Scientist: Which surface does this 72-residue minibinder cover on its target, an HPr family phosphocarrier protein from Candidatus Poseidoniia?

The target is MAVENLVTVTNPVGLHARPVAQIVELARSLEVVITINKGETVGHGHSTLSMLAMGVVTGDEVVVRATGKDAEIAVQEVLAVLTSREPS

The starting binder is GRSIEELRREIKEAVKELIKRFPELAPEFREAYRKIIEKAEDPEELEFYLRILRELESEPPEFVRKVIKALP

Predicted complex (target, then binder):
Amino acid sequence: MAVENLVTVTNPVGLHARPVAQIVELARSLEVVITINKGETVGHGHSTLSMLAMGVVTGDEVVVRATGKDAEIAVQEVLAVLTSREPS
Amino acid sequence: GRSIEELRREIKEAVKELIKRFPELAPEFREAYRKIIEKAEDPEELEFYLRILRELESEPPEFVRKVIKALP
């Protein structure tokens, strides 16, 4: 199953270490492959460094993609991380 | 698992190695170290940062520069 969603990042810190840690944990705990795209730049849910290196900041638009058994849950959880107003 | 004191010591050593390898990024690594020690309160968070720092040791400088901007 494949799910994707376009989202504007409203998390006040963008895609820094703590939001990335949450996404990595989702990728580990769910039966899913997660990717995040900012244009041609891609971050992989199984690769902490790839996501940190994206340079995603508050206000950026990104595409969240998930494939697998838990794809719908994974996308919703990642969207929650990217739009959270509460820093971890 | 490792204690908070042990993990903090390992993070300090990892930062020292990164400054040695990437001397032009020394101010950024010192700042990241200070923030990690100030903000991280449990062993799992410290282990997360330690893994990142050790993985950076084998990366090219331009990639390292991108990652350090997102720390902590």

Colleague: A mostly helical, nonpolar patch: the target's A17, A21, T48, L49, L52 and A53, bordered by H16 and R18. The binder covers it mainly with helices 3 and 4. All structures and binding effects here come from computation, not measurement.

Scientist: Would the F48Y/E59D/P72E variant lose its grip?

Colleague: Yes, its predicted grip loosens sharply, and no reliable pose emerges. Binder F48 originally rests on the target's A17, A21 and T48, where a hydroxyl may fit poorly, though the loop mutations could also contribute.

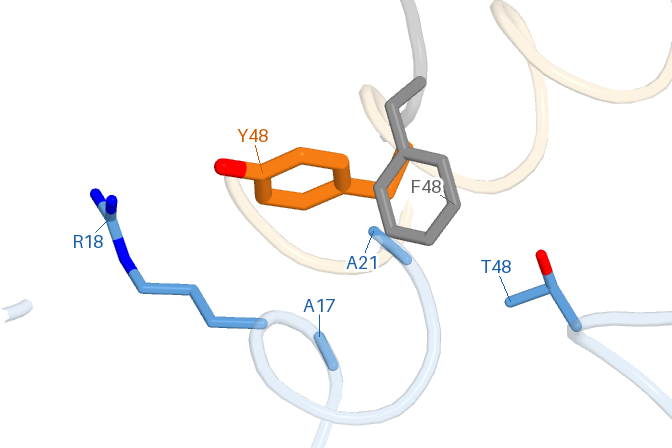
F48Y near target A17, R18, A21 and T48, with the old side chain gray, the new one orange and target residues blue. The close-ups each come from a single predicted structure, whose polar contacts are dashed; the text counts only contacts that most of the models share.

Scientist: Should I52V/E55D/A70V be avoided?

Colleague: Yes, predicted binding collapses, leaving the pose uncertain. The original residues cover the target's H16, T48, L49 and L52. Two side chains shrink while one grows, so gaps or crowding are both possible.

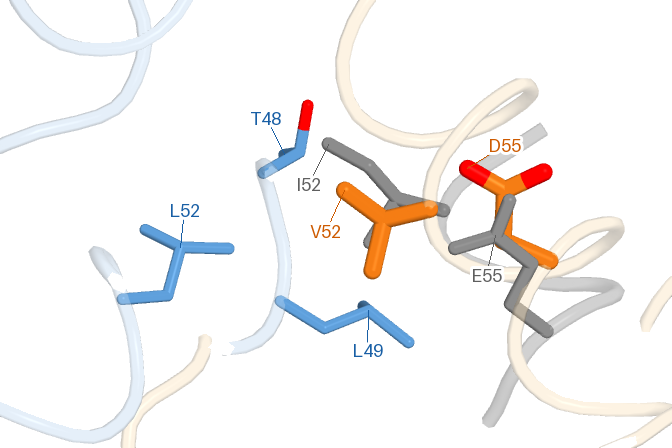
I52V and E55D beside target T48, L49 and L52.

Scientist: Does E59Q/A70T compromise binding?

Colleague: Yes, severely, in the model. Binder Q59 gains packing on target L49, but T70 keeps only target L52, losing alanine's H16 contact and backbone hydrogen bond with A17. A branched side chain may prevent that close approach.

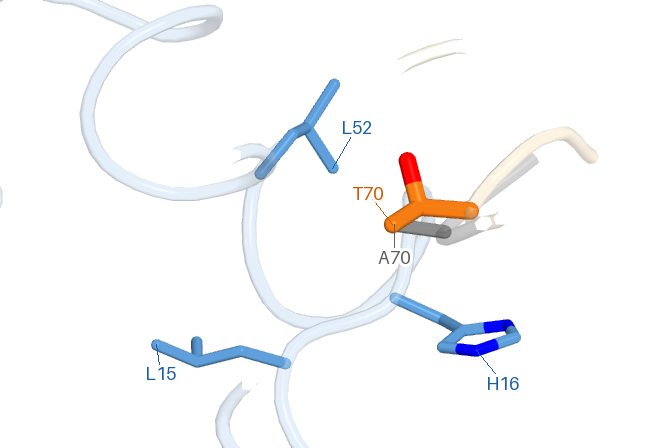
A70T beside target L15, H16 and L52.

Scientist: Would A40L/F63I weaken the hold?

Colleague: Yes, the predicted hold loosens. Binder position 40 makes no lasting contact either way, while I63 loses phenylalanine's packing on target L49 and A53, perhaps for lack of reach.

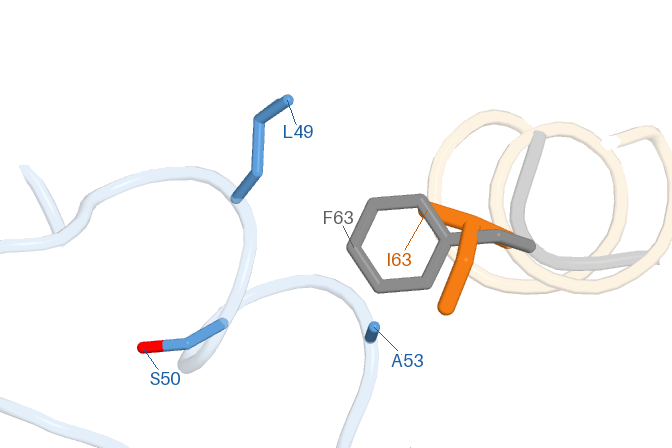
F63I near target L49, S50 and A53.

Scientist: Is I52L/E55L one to avoid?

Colleague: Yes, computed binding falls steeply, with no dependable pose. Both original residues lie against target L49, so a nonpolar replacement is apparently no guarantee of fit.

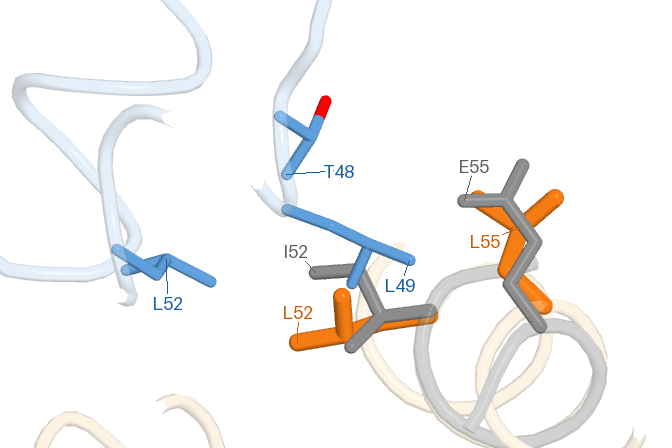
I52L and E55L beside target T48, L49 and L52.

Scientist: Does A32V/E44K set binding back?

Colleague: No, it is a predicted improvement and becomes the best design so far. Neither position touches the target steadily, before or after. Binder K69 gains a backbone hydrogen bond to target H16, so the effect may be indirect.

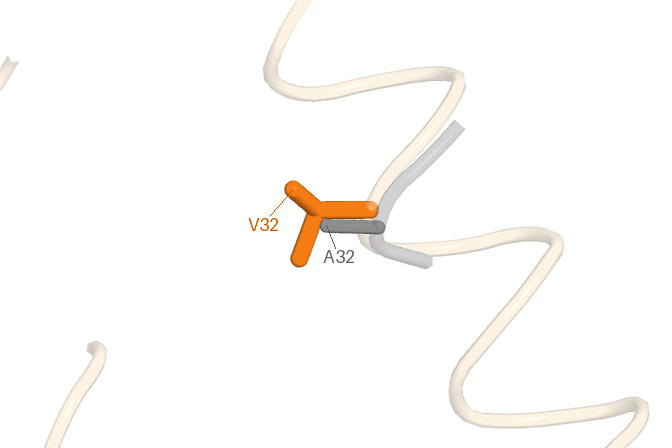
A32V, with no target residue near enough to draw.

Scientist: With that pair carried forward, would F29I/K39E lose grip?

Colleague: No, predicted grip stays about the same, and the pair is not kept. Binder position 29 is outside the interface. E39 loses lysine's backbone hydrogen bond to target R18, while binder L71 gains packing on target L52, possibly compensating.

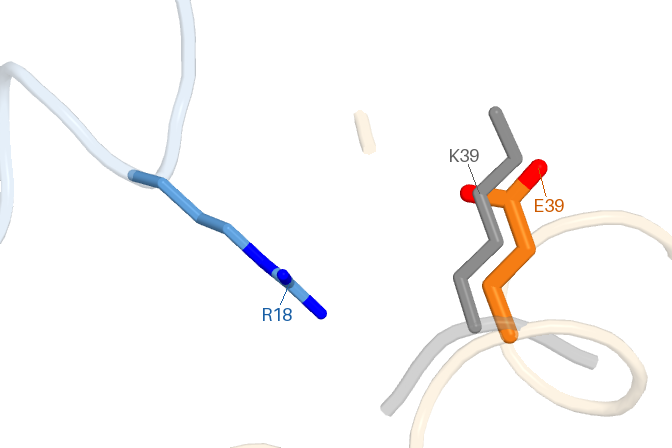
K39E near target R18.

Scientist: Should we steer clear of L56M/E59A?

Colleague: Yes, modelled binding drops heavily. In the best design so far, both positions press against target L49; their replacements only graze it. Binder K69 and A70 also lose their contacts with target H16.

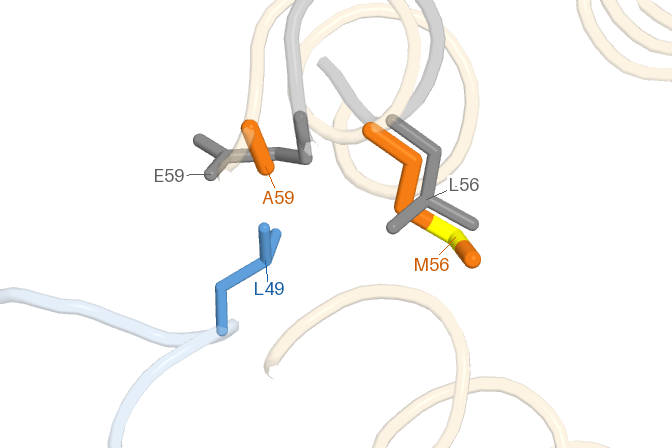
L56M and E59A beside target L49.

Scientist: Does Y33E/I36A/E45D hurt binding?

Colleague: Yes, badly, by prediction. Binder E45 forms a salt bridge with target R18 that D45 lacks, probably being too short. The other mutations, away from the target, might weaken the binder's fold.

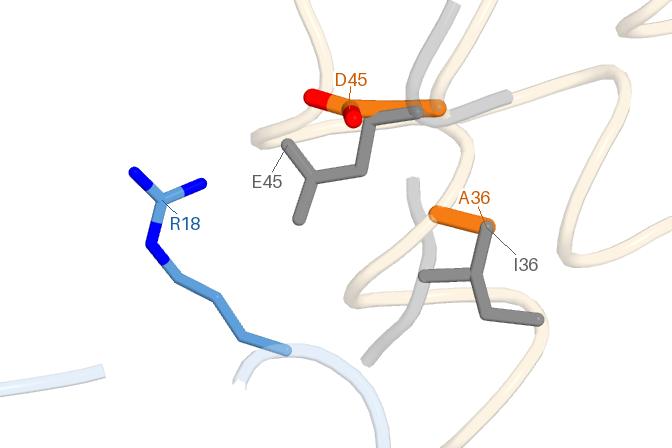
E45D and I36A, shown with target R18.

Scientist: Would E41W/K66Q loosen the grip?

Colleague: Yes, a weaker grip is expected. Binder Q66 still touches target A53, and W41 loses a glancing contact with target R18. Around target H16, binder L71 gains a backbone hydrogen bond, but K69 and A70 let go.

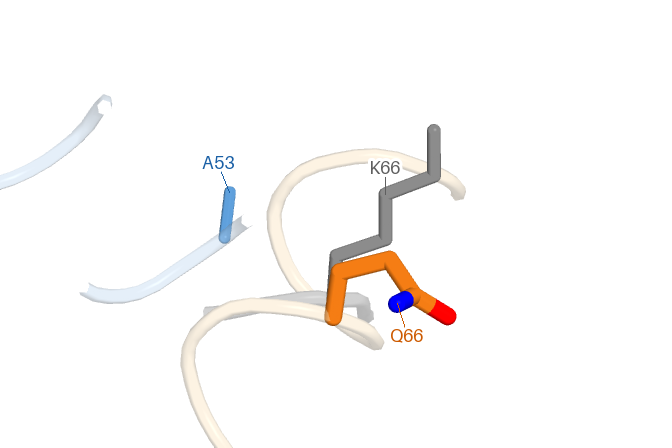
K66Q beside target A53.

Scientist: Is F63Y/K69R best avoided?

Colleague: Yes, predicted binding drops. Binder Y63 keeps its packing on target L49 and A53 and adds a hydrogen bond to the target's S50 backbone, but R69 loses the backbone bond to target H16. A new bond need not mean a net gain.

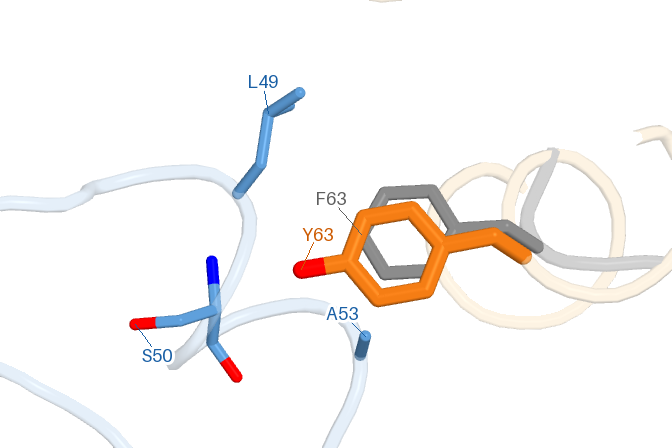
F63Y beside target L49, S50 and A53.

Scientist: Does E41D/L56Y compromise the interface?

Colleague: Yes, the predicted loss is large and the pose unresolved. Binder E41 only brushes target R18, whereas L56 sits on target L49, so I suspect the bulky tyrosine more.

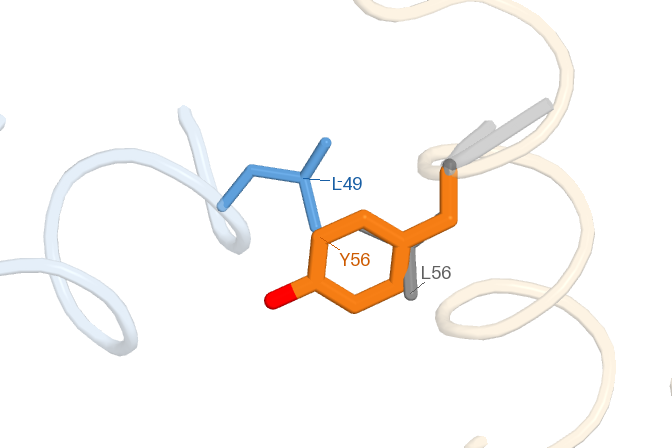
L56Y near target L49, with the variant overlaid on the earlier design's pose.

Scientist: Would E41K/E59A/F63Y hold less tightly?

Colleague: Yes, far less, in the model. Binder Y63 retains target L49 and A53, but A59 loses L49. K41 loses the faint contact with target R18, whose positive charge might repel it.

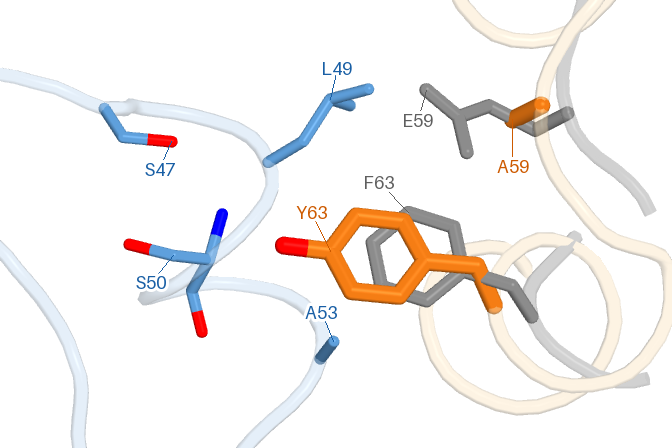
F63Y and E59A near target S47, L49, S50 and A53.

Scientist: Should E55V/K66N be passed over?

Colleague: Yes, predicted binding plunges, and no pose is trustworthy. The long binder side chains E55 and K66 lie against target L49 and A53 respectively, and shorter ones may not reach.

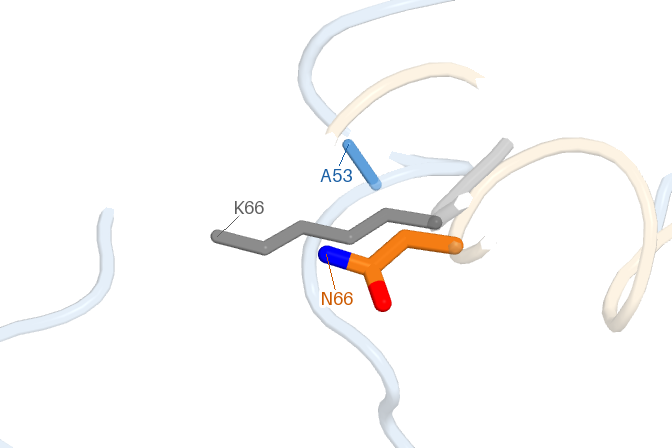
K66N near target A53.

Scientist: Does K35H/R51G/F63M fall short of the best design so far?

Colleague: No, it improves predicted binding and takes over. Binder M63 keeps target A53 but gives up L49, and P72 replaces K69 in bonding to target H16. Position 35 stays out of contact. R51G removes a light touch on target T48 and a positive charge that lay near target R28 in the starting design. That might ease repulsion, but no mutation is isolated.

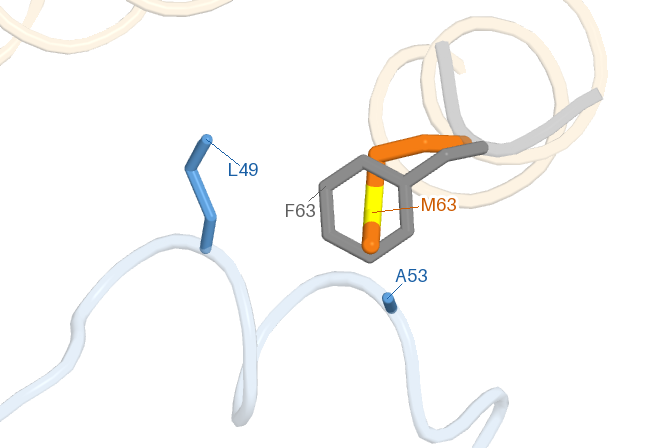
F63M near target L49 and A53.

Scientist: Building on those three, would K39R/I52V/L56E lose grip?

Colleague: Yes, the computed grip is far weaker, with no settled pose. The original residues meet the target's R18, T48 and L52, and just skim L49. A charge at binder position 56, beside that nonpolar L49, could be costly.

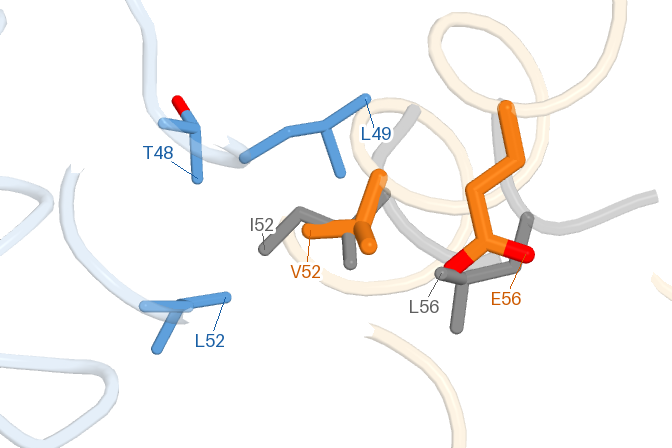
I52V and L56E near target T48, L49 and L52.

Scientist: Should L56E/P72L be avoided?

Colleague: Yes, predicted binding again falls sharply, without a reliable pose. Binder P72's backbone bond to target H16 may be disturbed, but L56E is common to this variant and the previous one, which strengthens the suspicion against it.

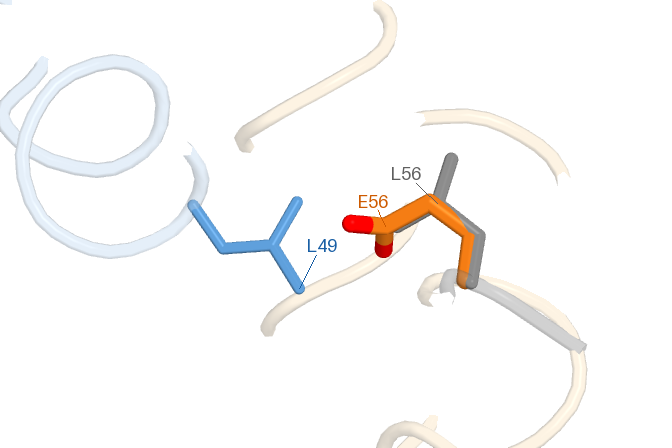
L56E near target L49, with the variant overlaid on the earlier design's pose.

Scientist: Does G1S/I52V compromise binding?

Colleague: No, it is a predicted improvement and is kept. Binder position 1 stays clear of the target, and V52 retains target L52 while losing T48, so the contacts do not explain the gain. Valine is evidently tolerated here, suggesting that the earlier I52V variants suffer from their accompanying mutations or surroundings.

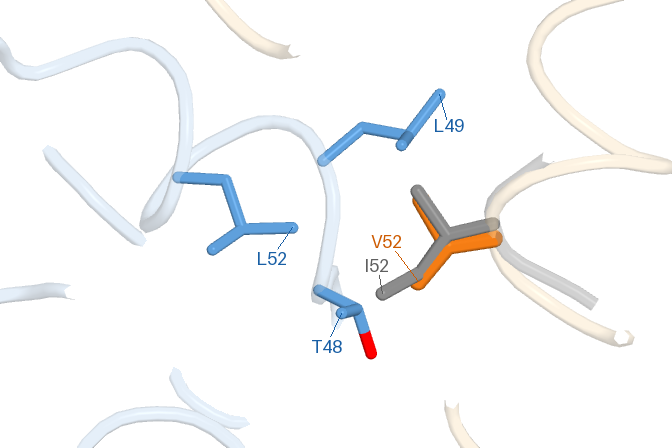
I52V beside target T48, L49 and L52.

Scientist: Which design comes out best overall?

Colleague: The one carrying G1S/A32V/K35H/E44K/R51G/I52V/F63M, with a confidently modelled interface and far better predicted binding than the start.

Its sequence is SRSIEELRREIKEAVKELIKRFPELAPEFREVYRHIIEKAEDPKELEFYLGVLRELESEPPEMVRKVIKALP

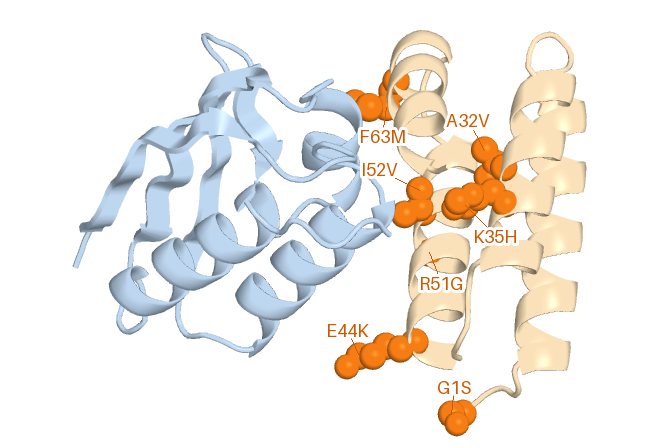
The final complex, with the target pale blue, the binder pale orange and the side chains that differ from the start as orange spheres.

Scientist: So what does this target want from a binder?

Colleague: The predictions favor close nonpolar packing with polar contacts at the edge. Binder F48 and Y49 cover target A17, with F48 also reaching A21 and T48. Binder V52, M63 and V67 supply nonpolar side chains around target L49, L52 and A53. Leucine at binder position 56 and the long E55 and E59 surround target L49, while K66 lies on target A53. At the edge, the predictions favor E45 reaching target R18 and a small A70, whose backbone bonds to target H16 and A17.

They disfavor shortening binder residues 45, 55, 59 or 66, placing bulk or charge at 56, and branching at 70. Since mutations always come in combinations here, each of these preferences remains an inference.